# Side-chain swaps in a nanobody against a YCII-related domain-containing protein

The nanobody covers a surface of the YCII-related domain-containing protein where a helix lies beside several strands and a loop. The helix presents acidic and nonpolar side chains, while the strands offer aromatic rings and glycines with accessible backbone.

Target sequence: MQYLLSVIDDTPDSGTPEEMVDIDVFNEALQTGGHWVFAGGLGGPDTATVIDGRGAQAVFTDGPFVETKEWLSGFWIIEAPDLDAALKLAAAGSKACNRRVEVRPFL

Starting nanobody: QVQLVETGGGLVQPGGSLRLSCTASGFTFKFSNMNWVRQAPGKGLEWLSGIDGQNGNAYYADSVKGRFTISRDNAKNTLYLQMNSLQPDDTAVYFCAKTFFQLIPFPGGENGYAYWGQGTQVTVSS

Backbone model:
Amino acid sequence: MQYLLSVIDDTPDSGTPEEMVDIDVFNEALQTGGHWVFAGGLGGPDTATVIDGRGAQAVFTDGPFVETKEWLSGFWIIEAPDLDAALKLAAAGSKACNRRVEVRPFL
Amino acid sequence: QVQLVETGGGLVQPGGSLRLSCTASGFTFKFSNMNWVRQAPGKGLEWLSGIDGQNGNAYYADSVKGRFTISRDNAKNTLYLQMNSLQPDDTAVYFCAKTFFQLIPFPGGENGYAYWGQGTQVTVSS
């Protein structure tokens, strides 16, 4: 079963060299353990555009869909047998990136 | 420990071809995004090509597109760069590189966290 692990950040450009090393180590553990599906970093909310195409013409609005003090800075998609296993991996990921991580199961 | 060893450089005439190899160890090569960069005499590092570990897609700088081909052999933990139609301004030390995974934004630029080896010299001259 797949889970989205979303990395929560509140400070632009806040990564450190130690965090980058720790993330690489955690990623290697996911890969060798067979949990790796996909992962990526995201541009900050100032790079976002909201598109509403439901009307006769699409509406494009710069910025995130809601203004918040926290945002997604990156994510993992993992394979795990159940939620308990996913939460253990997320705890290790949270420690590696030194940030809070939200876990959501895929439908 | 990440190790990257480049080979296959040498002297070649203009219009010639070379195939560079990079042997990797100390990490799971098949999942890693790998790159070729070069440094010409008196110049900074120039990114040439990358190959994605997750989907195998290849990317090229405009300066080498159509002449260079990146590939990988995951069974041998080896990255390749096929270089065709070489010109004198391709003369450089060539490095294969593994960058930090950019899960989160990091100040100071992308290349500051790369791992690469000692490089292999390519010289294109008559």

All structures and binding effects here are computational estimates that await experimental testing. Numbering is sequential along each chain and follows no antibody scheme.

In the starting design, CDR3 supplies most of the interface. Binder K98 forms a salt bridge with target D24, and binder residues F100 to P107 spread over the helix, strands and loop. CDR1 meets target E28, Q31 and W36, and CDR2 reaches target W36 and F38. Every swap is in the binder, and each design is built on and compared with the best so far, called the reference.

## L103Y

L103, in CDR3, rests against target I23 on the helix and W76 on a strand. With tyrosine here, predicted binding is greatly reduced and the reference stands. No reliable pose emerges. The larger ring and its hydroxyl probably fit poorly in this nonpolar site.

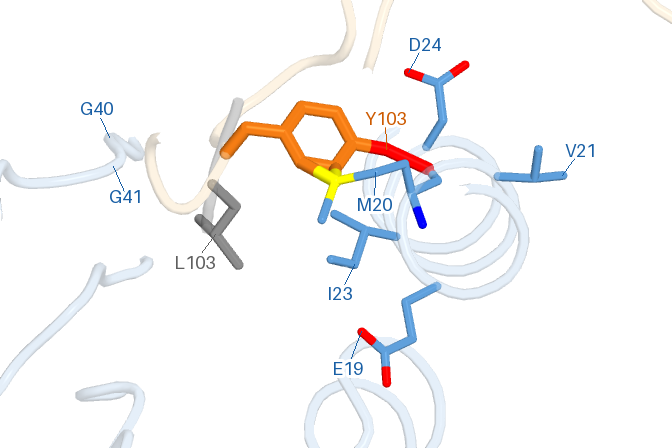
L103Y, with the old side chain in gray, the new one in orange, and target residues including I23, D24 and G40 in blue. Dashes in these pictures mark polar contacts in a single prediction; some don't hold up in repeat predictions, and the text doesn't count them.

## L103K

Lysine replaces the same leucine next to target I23 and W76. The design underperforms by a wide margin in silico and is dropped. Its placement on the target is uncertain, but burying a charge among hydrophobic groups is a likely cost.

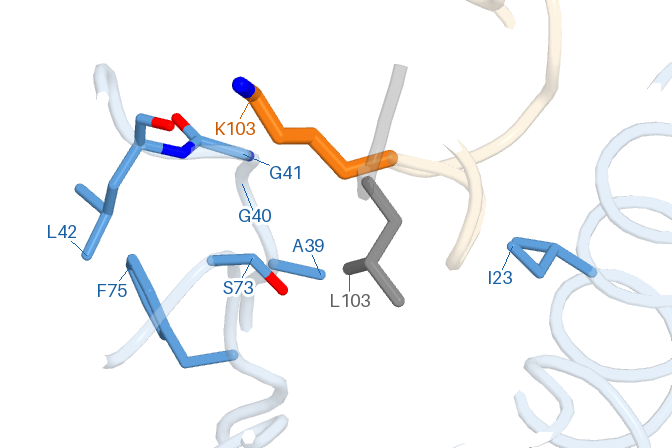
L103K overlaid on the reference pose, with target I23, G40 and F75.

## Q54N + G109D

Q54 in CDR2 hydrogen-bonds to target W36 and lies against W36 and F38, while G109 in CDR3 has no lasting target contact. Predicted binding is essentially unchanged, so neither swap is kept. The shorter N54 only grazes target Q31 and W36, and D109 stays unengaged. The glutamine's contacts may contribute little, unless the two swaps offset each other.

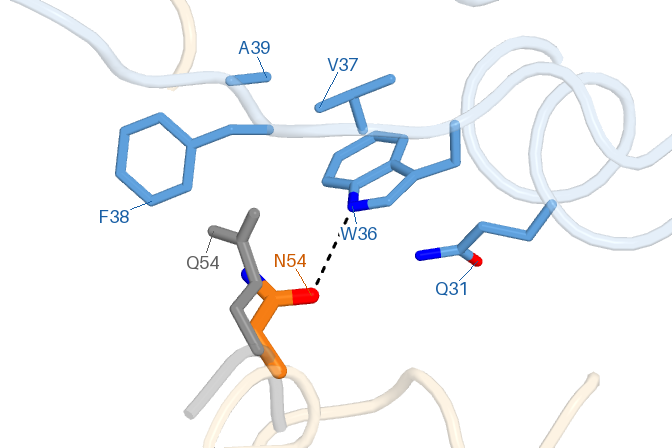
Q54N with target Q31, W36 and F38.

## I104E

I104 in CDR3 sits among target G15, M20, I23 and R99. Computed binding goes down sharply with glutamate, and the isoleucine stays. The complex cannot be modelled with confidence. Although glutamate could in principle pair with target R99, the otherwise largely nonpolar surroundings probably disfavor its charge.

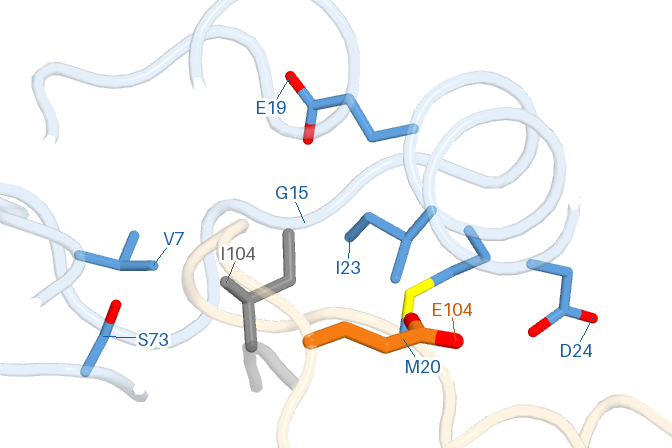
I104E overlaid on the reference pose, with target G15, M20 and I23.

## P105L

P105 in CDR3 shares a main-chain hydrogen bond with target G15. The swap to leucine is predicted to be neutral and is not adopted. L105 keeps that bond and adds contact with target D13, which suggests that the bond does not depend on the proline ring.

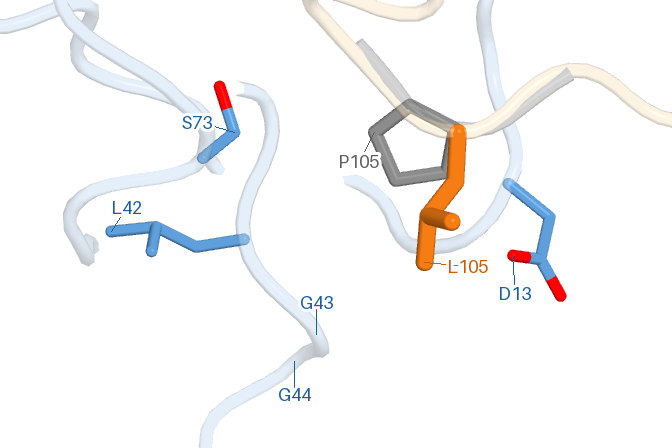
P105L with target D13, L42 and S73.

## T28R

Binder T28, in CDR1, hydrogen-bonds to target E28 through both backbone and side chain. The arginine design underperforms in silico, leaving the reference in place. No dependable pose supports the salt bridge that these charges might suggest. A short hydroxyl side chain may suit this close approach better than a long, flexible one.

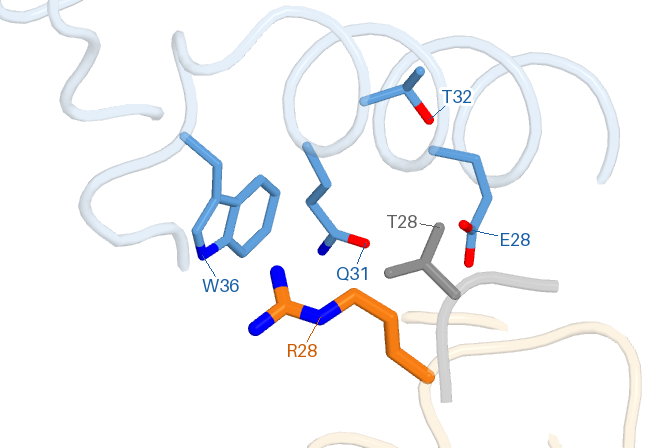
T28R with target E28, Q31, T32 and W36.

## G112E

G112 lies late in CDR3 and makes no persistent contact with the target. With glutamate, predicted binding is improved, and this design becomes the reference. E112 has no stable target partner either. Elsewhere, binder T28 gains contact with target Q31, and binder Q54 loses its packing against target W36. These shifts do not clearly explain the gain, though replacing a flexible glycine may steady the loop.

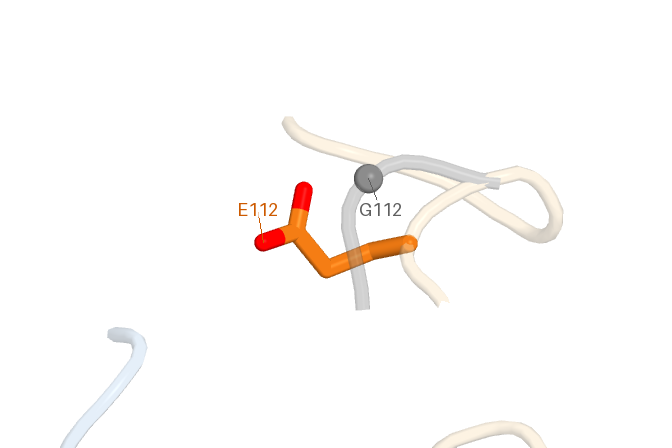
G112E, with no target residue near enough to be drawn.

## F101Y + I104N

In CDR3, F101 lies over target W36, A39 and G40, and its backbone hydrogen-bonds to target D24. I104 touches a patch that includes target I23 and R99. Together the swaps are predicted to be strongly deleterious, and both are discarded. The pose is uncertain. Each puts a polar group where a hydrophobic side chain was packed, so either could be responsible.

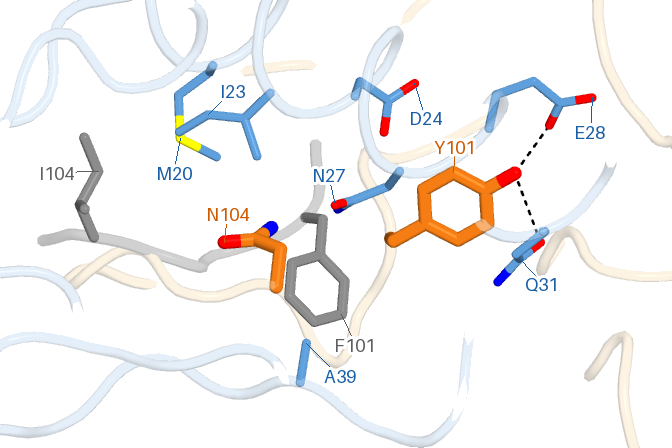
F101Y + I104N with target M20, I23, D24 and A39.

## T99S + Q102G

T99 in CDR3 only brushes target D24, whereas Q102 pairs backbone to backbone with target G41 on a strand. Computed binding goes down steeply, and the reference is retained. No trustworthy pose is found. Glycine may loosen the backbone that pairs with the strand, but this design alone cannot separate the two swaps.

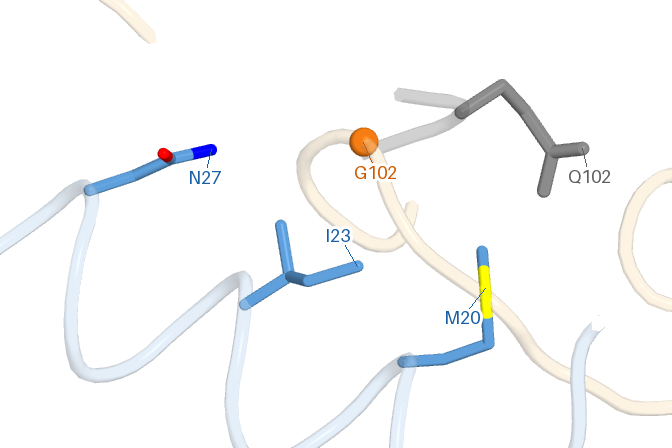
Q102G overlaid on the reference pose, with target M20, I23 and N27.

## P105G

In the current reference, P105 touches target D13 as well as bonding to the backbone of target G15. Glycine leaves predicted binding about the same and is not carried forward. G105 makes main-chain hydrogen bonds with target S14 and G15, while binder P107 loses contact with target D13. Since proline, leucine and glycine fare alike, this position appears to act mainly through its backbone.

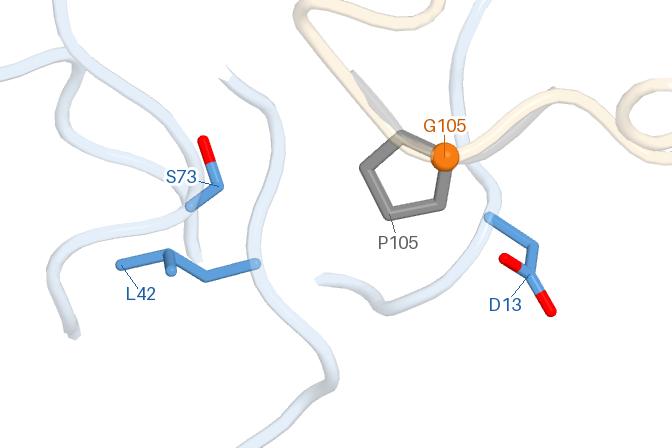
P105G with target D13, L42 and S73.

## F31Y + D52N

Binder F31, in CDR1, leans on target Q31 and W36, and D52 in CDR2 has no sustained target contact. The design outperforms the reference in silico and replaces it. Y31 keeps the same partners and N52 remains unengaged, so the contacts offer no explanation. Tyrosine may suit a partly polar site, or removing a negative charge may help near an acidic surface. Neither swap can be credited alone.

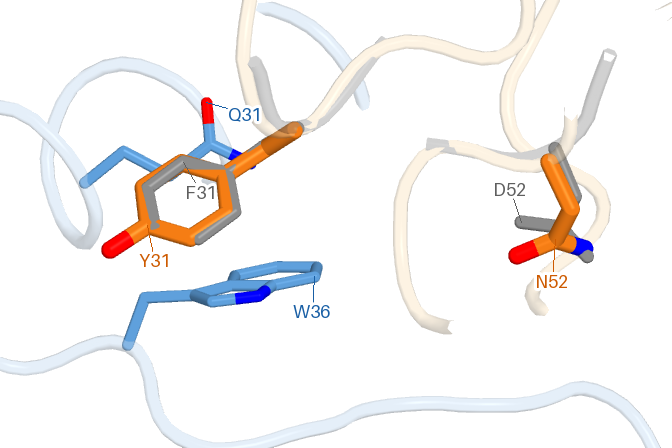
F31Y + D52N with target Q31 and W36.

## F100N + Q102I

F100 in CDR3 covers target M20 and V21 on the helix, and Q102 holds the backbone bond to target G41. Predicted binding is severely reduced, and the pair is rejected. The binder cannot be placed reliably. Asparagine probably forfeits hydrophobic contact with the helix, and branched isoleucine may also disturb the strand pairing.

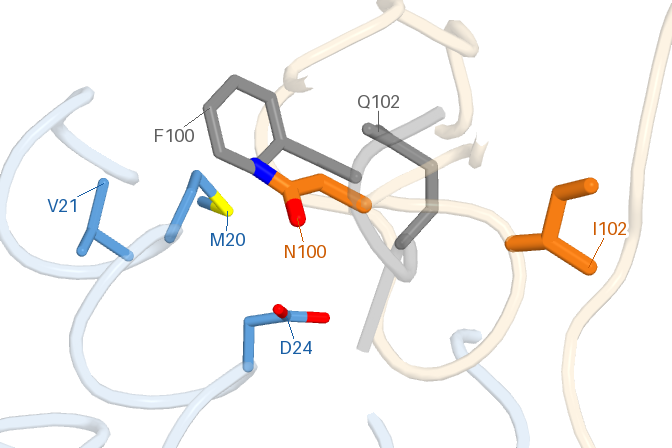
F100N + Q102I with target M20, V21 and D24.

## Y31M

Methionine replaces binder Y31, whose ring meets target Q31 and W36. Computed binding goes down, so tyrosine is retained. M31 reaches the same residues, but binder T28 no longer touches target Q31. A flat, rigid ring may fit against the tryptophan and support CDR1 better than a flexible chain does.

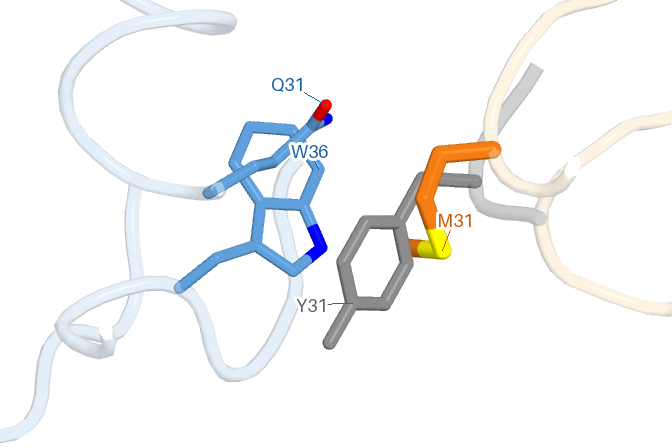
Y31M with target Q31 and W36.

## F100I + P107L

Within CDR3, F100 contacts target M20 and V21, and P107 rests on target D13. The combination is predicted to be highly deleterious and is set aside. I100 reaches target M20 but not V21, while L107 keeps contact with target D13 and adds a main-chain bond to it. Binder F101 loses its backbone bond to target D24, and binder F106 parts from target T16 and P17. The loop seems to be seated differently, an effect that could come from either swap.

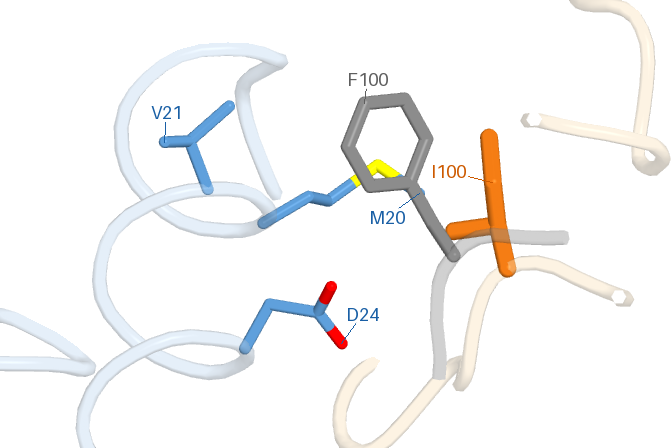
F100I with target M20, V21 and D24.

## L103I + I104T

L103 touches target I23 and W76, and its CDR3 neighbor I104 touches target G15, I23 and R99. This design underperforms in silico, and the reference holds. I103 keeps the leucine's partners and adds target G40 and F75, but T104 retains only target R99. Lost hydrophobic packing at binder position 104 may outweigh the added contacts, although isoleucine's different shape at 103 could carry its own cost.

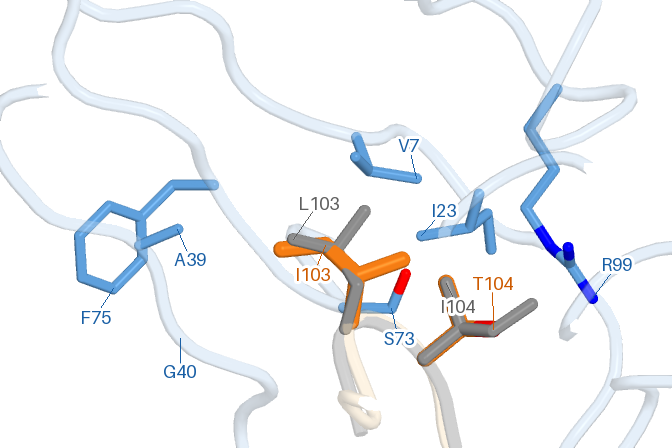
L103I + I104T with target I23, G40, F75 and R99.

## F106L

F106 in CDR3 spans target G15, T16, P17 and M20, where the loop leads into the helix. Predicted binding is reduced with leucine, and the swap is not kept. L106 misses target P17 while holding the other contacts, and binder L103 picks up target V7. The broader aromatic face probably covers this stretch more fully.

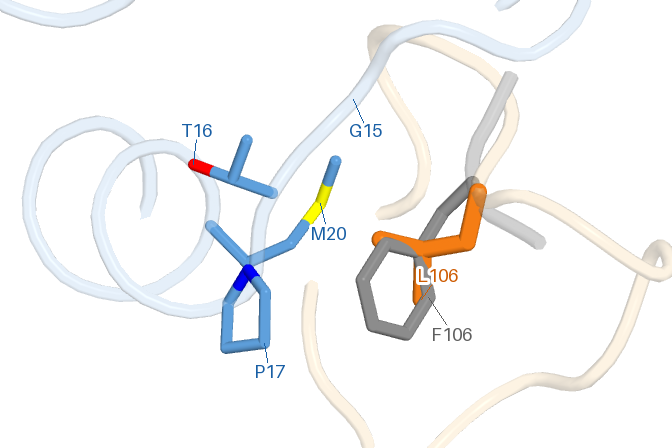
F106L with target G15, T16, P17 and M20.

## T99S

Serine now replaces T99 on its own, at a CDR3 position with only marginal contact to target D24. Computed binding goes up, making this design the reference. S99 is just as marginal, but binder E112 now lies against target M20. Binder P105 loses contact with target D13, and binder F106 with target P17. Removing a methyl group may let the loop settle differently. The result also points to Q102G as the likely liability in T99S + Q102G, although that design lacks F31Y + D52N.

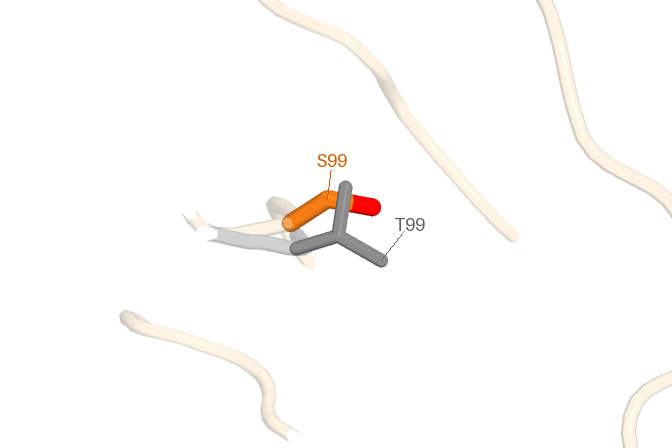
T99S, with no target residue close enough to be shown.

## F27W

F27 in CDR1 makes only glancing contact with target E28. Tryptophan is predicted to be neutral, so the reference is unchanged. W27 likewise just skims target E28, and the larger ring apparently finds no additional surface to cover.

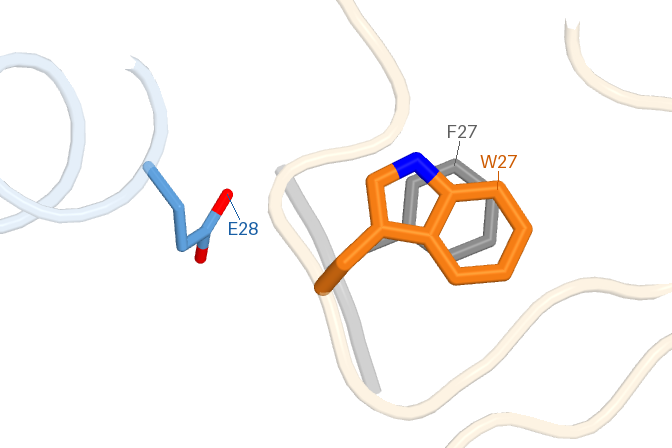
F27W with target E28.

## The resulting complex

The best design overall carries F31Y + D52N + T99S + G112E. It far outperforms the starting nanobody in silico, and its interface is predicted with confidence.

Final sequence: QVQLVETGGGLVQPGGSLRLSCTASGFTFKYSNMNWVRQAPGKGLEWLSGINGQNGNAYYADSVKGRFTISRDNAKNTLYLQMNSLQPDDTAVYFCAKSFFQLIPFPGGENEYAYWGQGTQVTVSS

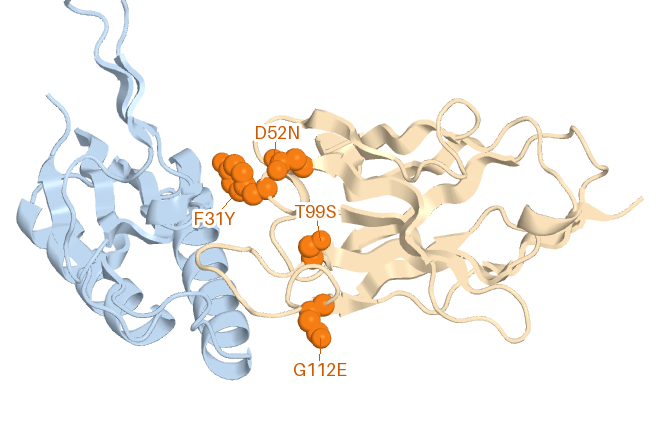
The whole final complex, with the target in pale blue, the binder in pale orange and the side chains of F31Y + D52N + T99S + G112E as orange spheres.

## What this target wants from a binder

The predictions favor a hydrophobic CDR3 core with closely fitting shapes. Phenylalanine suits binder position 100 against target M20, V21 and D24, position 101 against target W36, A39 and G40, and position 106 against target G15, T16, E19 and M20. Aliphatic side chains lie between them, with binder L103 on target V7, I23 and W76, and binder I104 on target G15, I23 and R99.

Polar contacts appear to align this core. The backbones of binder F101, Q102 and P105 bond to target D24, G41 and G15 respectively, and binder K98 pairs with target D24. In CDR1, the models prefer threonine to arginine at position 28 and tyrosine to methionine at 31. Binder positions 27 and 105, and probably 54 and 109, tolerate the swaps tried without benefiting from them.

The predictions argue against charge at binder positions 103 and 104, tyrosine at 103 and a smaller side chain at 106. Paired swaps also caution against removing the ring at 100, adding polarity at 101 or 104, and placing glycine at 102. The computed gains come from around the core, through S99, E112 and Y31 together with N52, with the hydrophobic side chains of the core left in place.